# Fitting a nanobody to AM1_1885

An arginine on a strand of the target places a positive charge beside a helical face rich in alanine and glutamine. The target is the UPF0367 protein AM1_1885, from Cyanobacteriota, and the binder is a nanobody. All structures and binding effects here are computed, and none has been tested by experiment.

Target sequence: MYTIDISLRGTPLGLSVQRKESADAEALYQQVLAAIKSGNPTILEMTCDREPDKKAAVLVNEITAVQLSDKSGGAGAGRAAGFFELGA

Starting nanobody: QLQLVESGGGLVQAGGSLRLSCTASGSTGDMGWFRQGPGKEREFVAYITMDGDDTYYADSVKGRFTISRDNAKNTLYLQMNSLKSEDTAVYYCAAQDLDYPTDRHVWGKGTRVTVSS

Numbering is sequential along each chain and follows no antibody scheme. The arginine, target R19, forms a salt bridge with binder D103, while binder R104 pairs with target D49. The nanobody's F34, F44, Y47, H105 and W107 lie along the helix. Each candidate is compared with its parent, the best design so far.

## Q96L

What happens when glutamine 96 of the binder becomes leucine? The mutation is computed to be favorable and is carried forward. Both side chains rest against target Q31 on the helix, so the contacts alone do not explain the gain. Leucine may cover that spot without the cost of burying a polar amide.

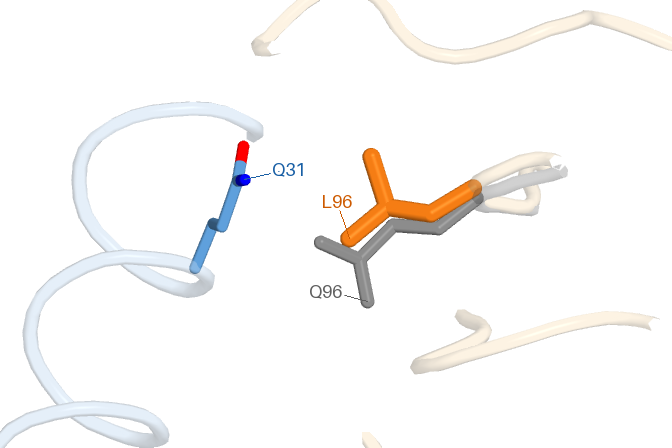
Q96L beside target Q31, with the old side chain gray, the new one orange and the target blue. Each close-up shows one of several predicted models, with close polar atoms joined by dashes; the text goes by what most predictions agree on, which may be fewer bonds.

## D103L

How does leucine fare at binder position 103? It is far inferior by the score. The parent's aspartate makes a salt bridge and a backbone hydrogen bond with target R19, and bonds to both backbone and side chain of target T47. Leucine's side chain offers none of this polar chemistry, and the candidate cannot be placed reliably.

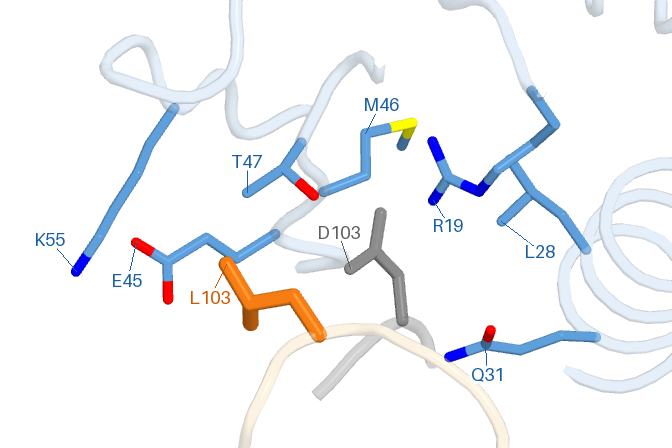
D103L among target residues including R19, M46 and T47.

## Y47H+D103T

What about a polar threonine at 103, together with histidine at 47? The pair is computed to be strongly unfavorable, leaving the binding geometry uncertain. In the parent, binder Y47 covers target Q30, Q31 and A34. Histidine is smaller, and threonine lacks aspartate's charge, so either mutation could contribute.

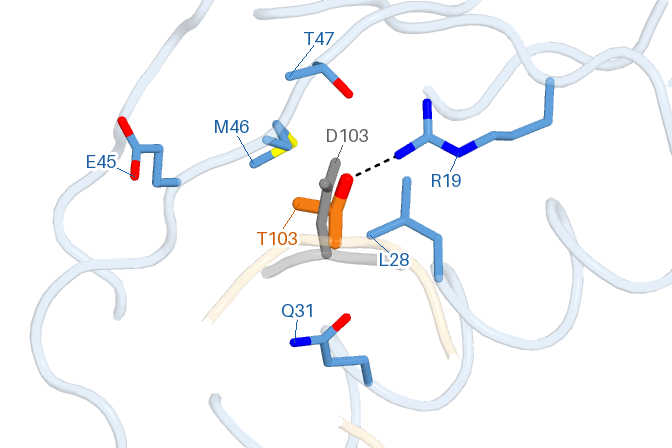
D103T near target R19, M46 and T47.

## T49R+D103P

Does arginine at 49 with proline at 103 suit the site? This candidate is far inferior by the score and yields no dependable pose. Arginine may crowd target A34, which binder T49 touches, while proline removes both the carboxylate and the backbone NH at 103. Their effects cannot be separated.

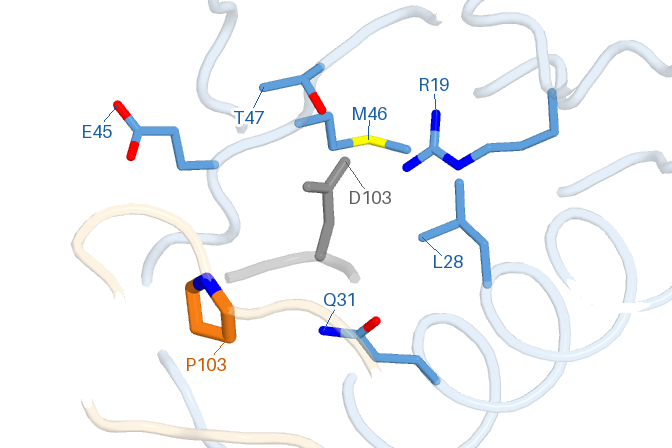
D103P laid onto the parent's pose, near target R19, M46 and T47.

## D30N+Y56L

What follows from asparagine at 30 and leucine at 56? The combination is superior by the score and becomes the parent. Binder residue 30 only grazes target Q31 and A34 in either form. Binder Y56 merely brushes the helix, whereas L56 settles against target L33 and A34, plausibly a better hydrophobic match.

Nearby, binder D54 loses its salt bridge to target K37 but meets S38, and the backbone of binder T55 gains a hydrogen bond to K37. Binder D103 loses its backbone bond to target R19.

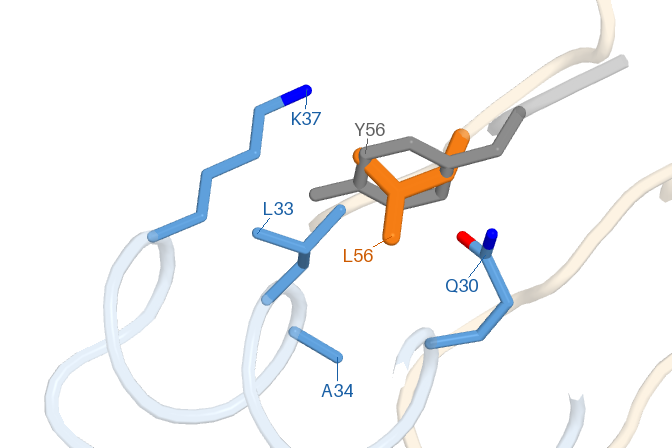
Y56L beside target Q30, L33, A34 and K37.

## L56Q

How does glutamine compare with that leucine? It is computed to be unfavorable. Binder Q56 hydrogen bonds to target Q30 and touches L33 and K37, but gives up A34, and binder D54 parts from target S38. The added hydrogen bonds may not repay the cost of stripping water from an amide beside a nonpolar patch.

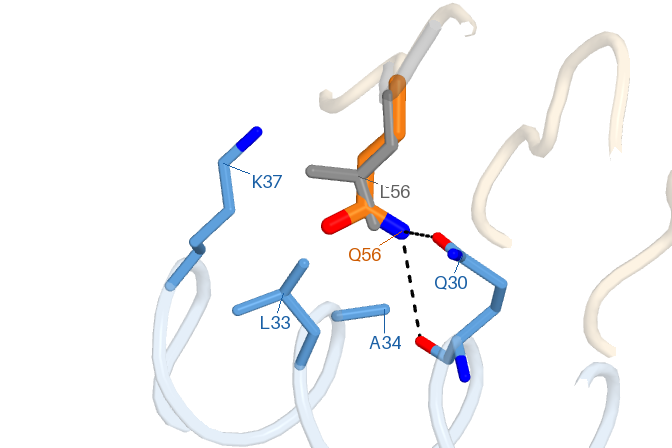
L56Q with target Q30, L33, A34 and K37.

## L98A+Y100T

What comes of shrinking two side chains in the binder's third variable loop, to alanine at 98 and threonine at 100? The pair is computed to be favorable, and both mutations join the parent. Neither position holds a lasting contact with the target, before or after. However, binder D103 regains its backbone bond to target R19 and adds packing against T47, suggesting an indirect effect on how the loop sits.

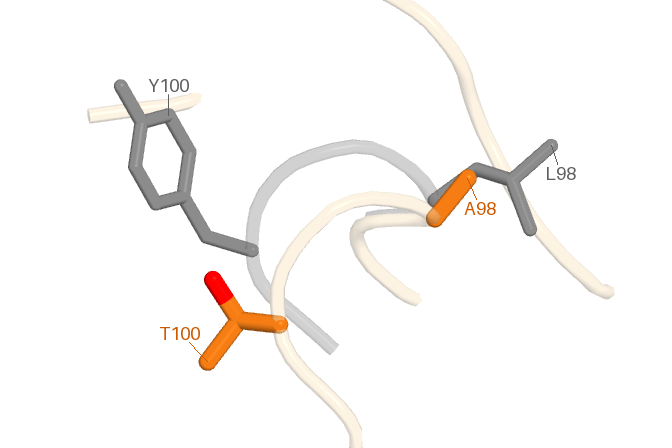
L98A+Y100T, with no target residue close enough to draw.

## D99R+R104Y

What if that loop takes arginine at 99 and tyrosine at 104? The candidate is inferior by the score. Position 99 makes no stable target contact either way. Binder R104, despite lying near the like-charged target R19, forms a salt bridge with target D49 and a hydrogen bond with T47. Tyrosine gives up both, though it hydrogen bonds to D49, and binder E41 loses its bond to target S22. The missing charge pair is a plausible cause, but reversing the charge at 99 may also matter.

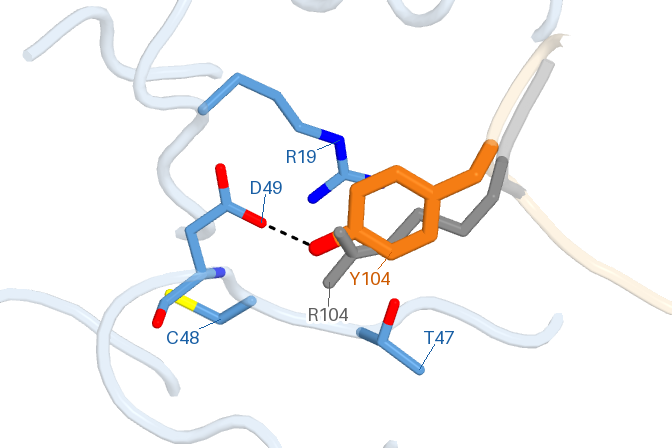
R104Y beside target R19, T47, C48 and D49.

## Y47S+D54Y

How does the helix receive serine at binder position 47 and tyrosine at 54? The pair is computed to be highly unfavorable, and no trustworthy arrangement emerges. Serine probably cannot span target Q30, Q31 and A34 as the parent's ring does, while a tyrosine at 54 may crowd target K37 and S38.

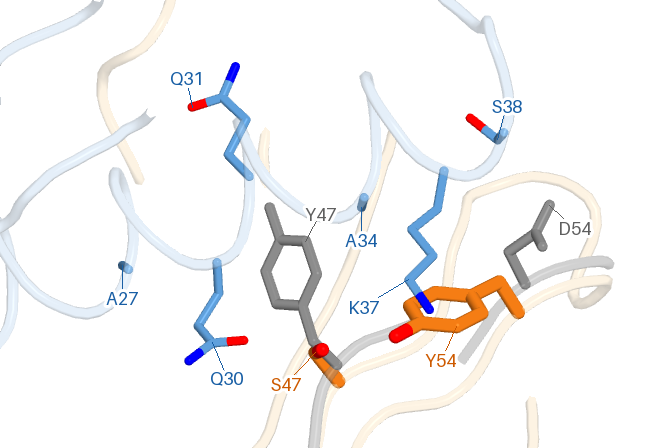
Y47S+D54Y along target residues including Q30, Q31, A34, K37 and S38.

## T102Y+D103H

What do adjacent rings, tyrosine at 102 and histidine at 103, bring? The result is far inferior by the score. Binder T102 scarcely reaches target Q31, whereas Y102 lies against target E45, T47 and K55 and hydrogen bonds to K55. Binder H103 turns to target Q31 and L44, abandoning R19 and T47. Binder N30 and Y47 gain bonds to Q31, but H105 loses its contact there. The new contacts apparently cannot replace the aspartate's network, although neither mutation is isolated here.

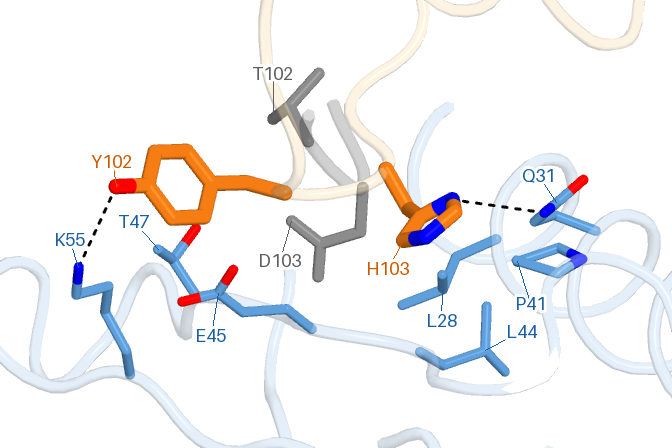
T102Y+D103H near target Q31, L44, E45, T47 and K55.

## D54N+L56Y

What happens if tyrosine returns to 56 while 54 becomes asparagine? This is computed to be unfavorable. Binder Y56 touches target A34 and K37 but misses L33. Binder N54 only skims target S38, where aspartate rests against both K37 and S38, and the backbone bond from binder T55 to K37 disappears. Together the mutations seem to loosen this end of the interface.

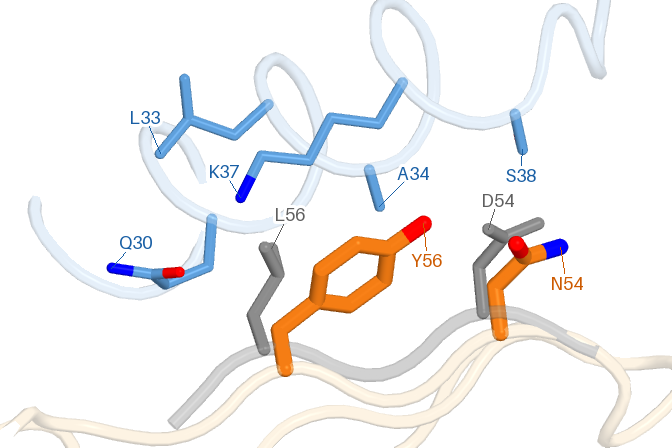
D54N+L56Y beside target L33, A34, K37 and S38.

## D103L in the current parent

Does leucine at 103 behave differently now that the parent has changed? It is again far inferior by the score, this time with a pose to inspect. Leucine lies against target L44, E45 and M46, without aspartate's bonds to R19 and T47. Binder R104 also loses its bond to target T47, and binder H105 leaves target Q31. Since this is a single mutation, it argues that nonpolar packing is a poor substitute for the carboxylate.

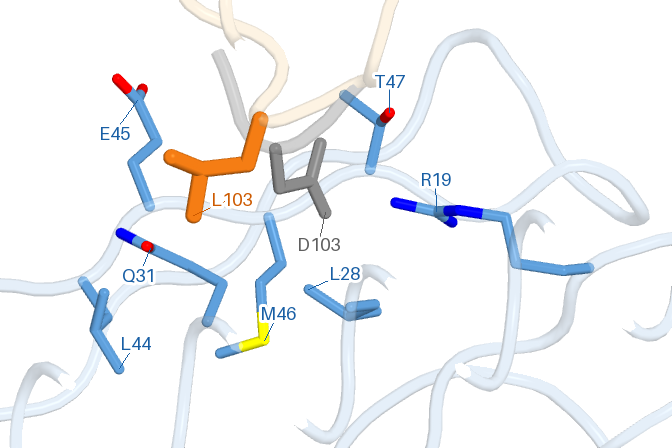
D103L among target R19, L44, E45, M46 and T47.

## N30D

What does restoring aspartate at binder position 30 do? The mutation is computed to be about neutral, and the parent keeps asparagine. Both residues sit at the fringe of target Q31 and A34. This suggests that Y56L supplies most of the earlier gain from D30N+Y56L.

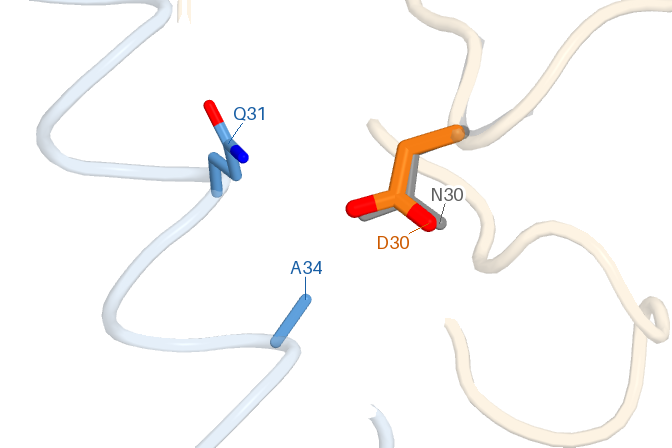
N30D near target Q31 and A34.

## L96G+H105I

How do glycine at 96 and isoleucine at 105 fare together? They are computed to be strongly unfavorable, and the model cannot settle on a placement. In the parent, both positions touch target Q31, with binder H105 also covering target A27. Glycine removes one side chain and isoleucine reshapes the other, so either could disturb that fit.

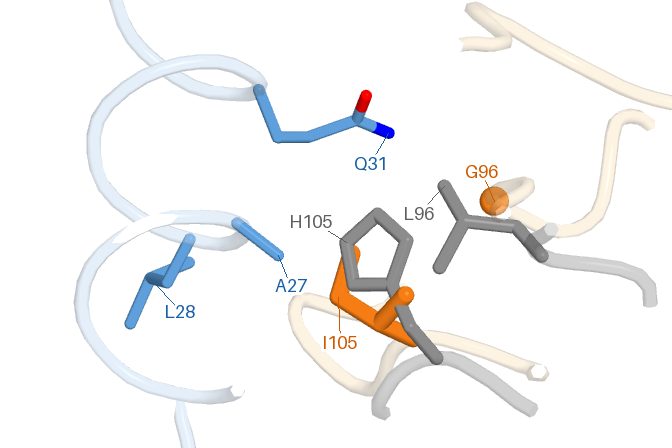
L96G+H105I beside target A27, L28 and Q31.

## L96H

And histidine at 96, on its own? It is far inferior by the score. Leucine rests against target Q31, but histidine hardly reaches it. Glutamine also keeps that contact, so the position may prefer a flexible side chain, ideally nonpolar, to a rigid polar ring. One weakened contact does not fully explain so large a drop.

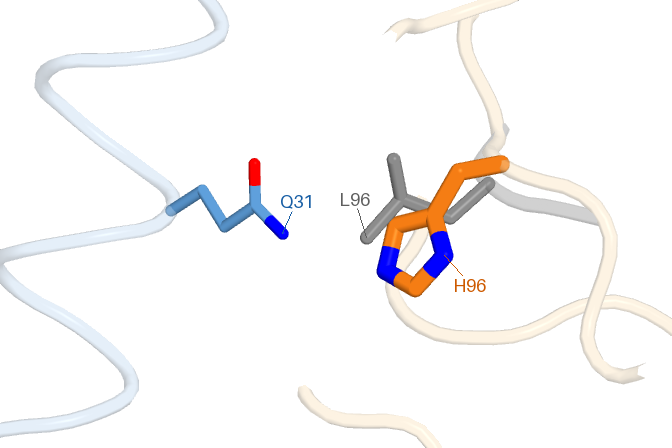
L96H next to target Q31.

## H105I

What does isoleucine at 105 do alone? It is computed to be highly unfavorable. It keeps histidine's contact with target A27 but loses Q31. The interface also shifts elsewhere: binder T49 meets target A34 and S38, binder D103 forms a backbone bond with target E45, and binder D54 and R104 lose packing with target S38 and R19, respectively. A flat ring probably fits this part of the helix better than a branched chain.

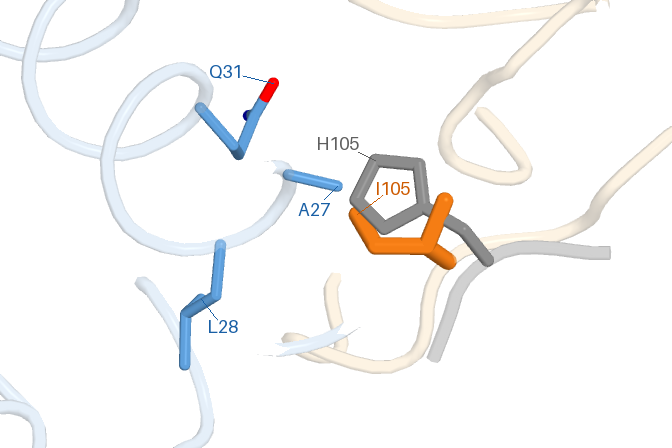
H105I beside target A27, L28 and Q31.

## The resulting design and what the target wants

The best design of the series is the L98A+Y100T candidate, which carries D30N+Y56L+Q96L+L98A+Y100T relative to the start. It is far superior to the start by the score, and its interface is predicted with confidence.

Final nanobody: QLQLVESGGGLVQAGGSLRLSCTASGSTGNMGWFRQGPGKEREFVAYITMDGDDTLYADSVKGRFTISRDNAKNTLYLQMNSLKSEDTAVYYCAALDADTPTDRHVWGKGTRVTVSS

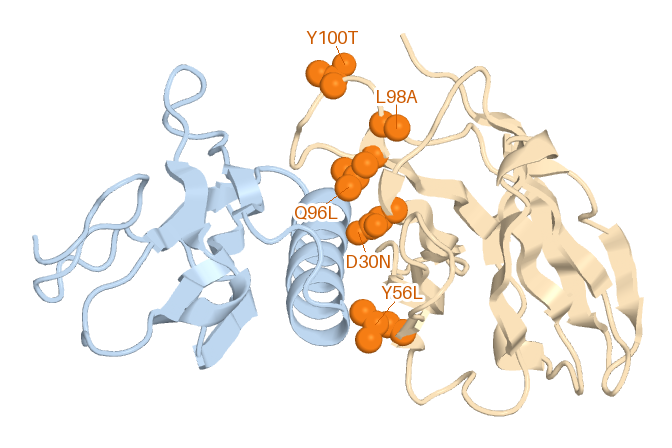
The final complex, with the target pale blue, the binder pale orange and side chains that differ from the start as orange spheres.

The predictions most consistently favor aspartate at binder position 103, where it engages target R19 and T47. Every candidate that replaces it falls far behind. Arginine at 104, paired with target D49, also appears useful, though it is never changed alone.

Along the helix, the predictions favor leucine at 96 and histidine at 105 against target Q31, and leucine at 56 against target L33 and A34. Binder Y47 and D54 seem worth keeping, on the evidence of paired mutations, while F34, F44 and W107 supply aromatic contacts that are never varied. Position 30 accepts asparagine or aspartate, and smaller residues at 98 and 100 are favored as a pair.

For predicted binding, the changes to avoid are removing the carboxylate at 103, weakening the packing around target Q31, and trading the nonpolar fit at 56 for extra hydrogen bonds.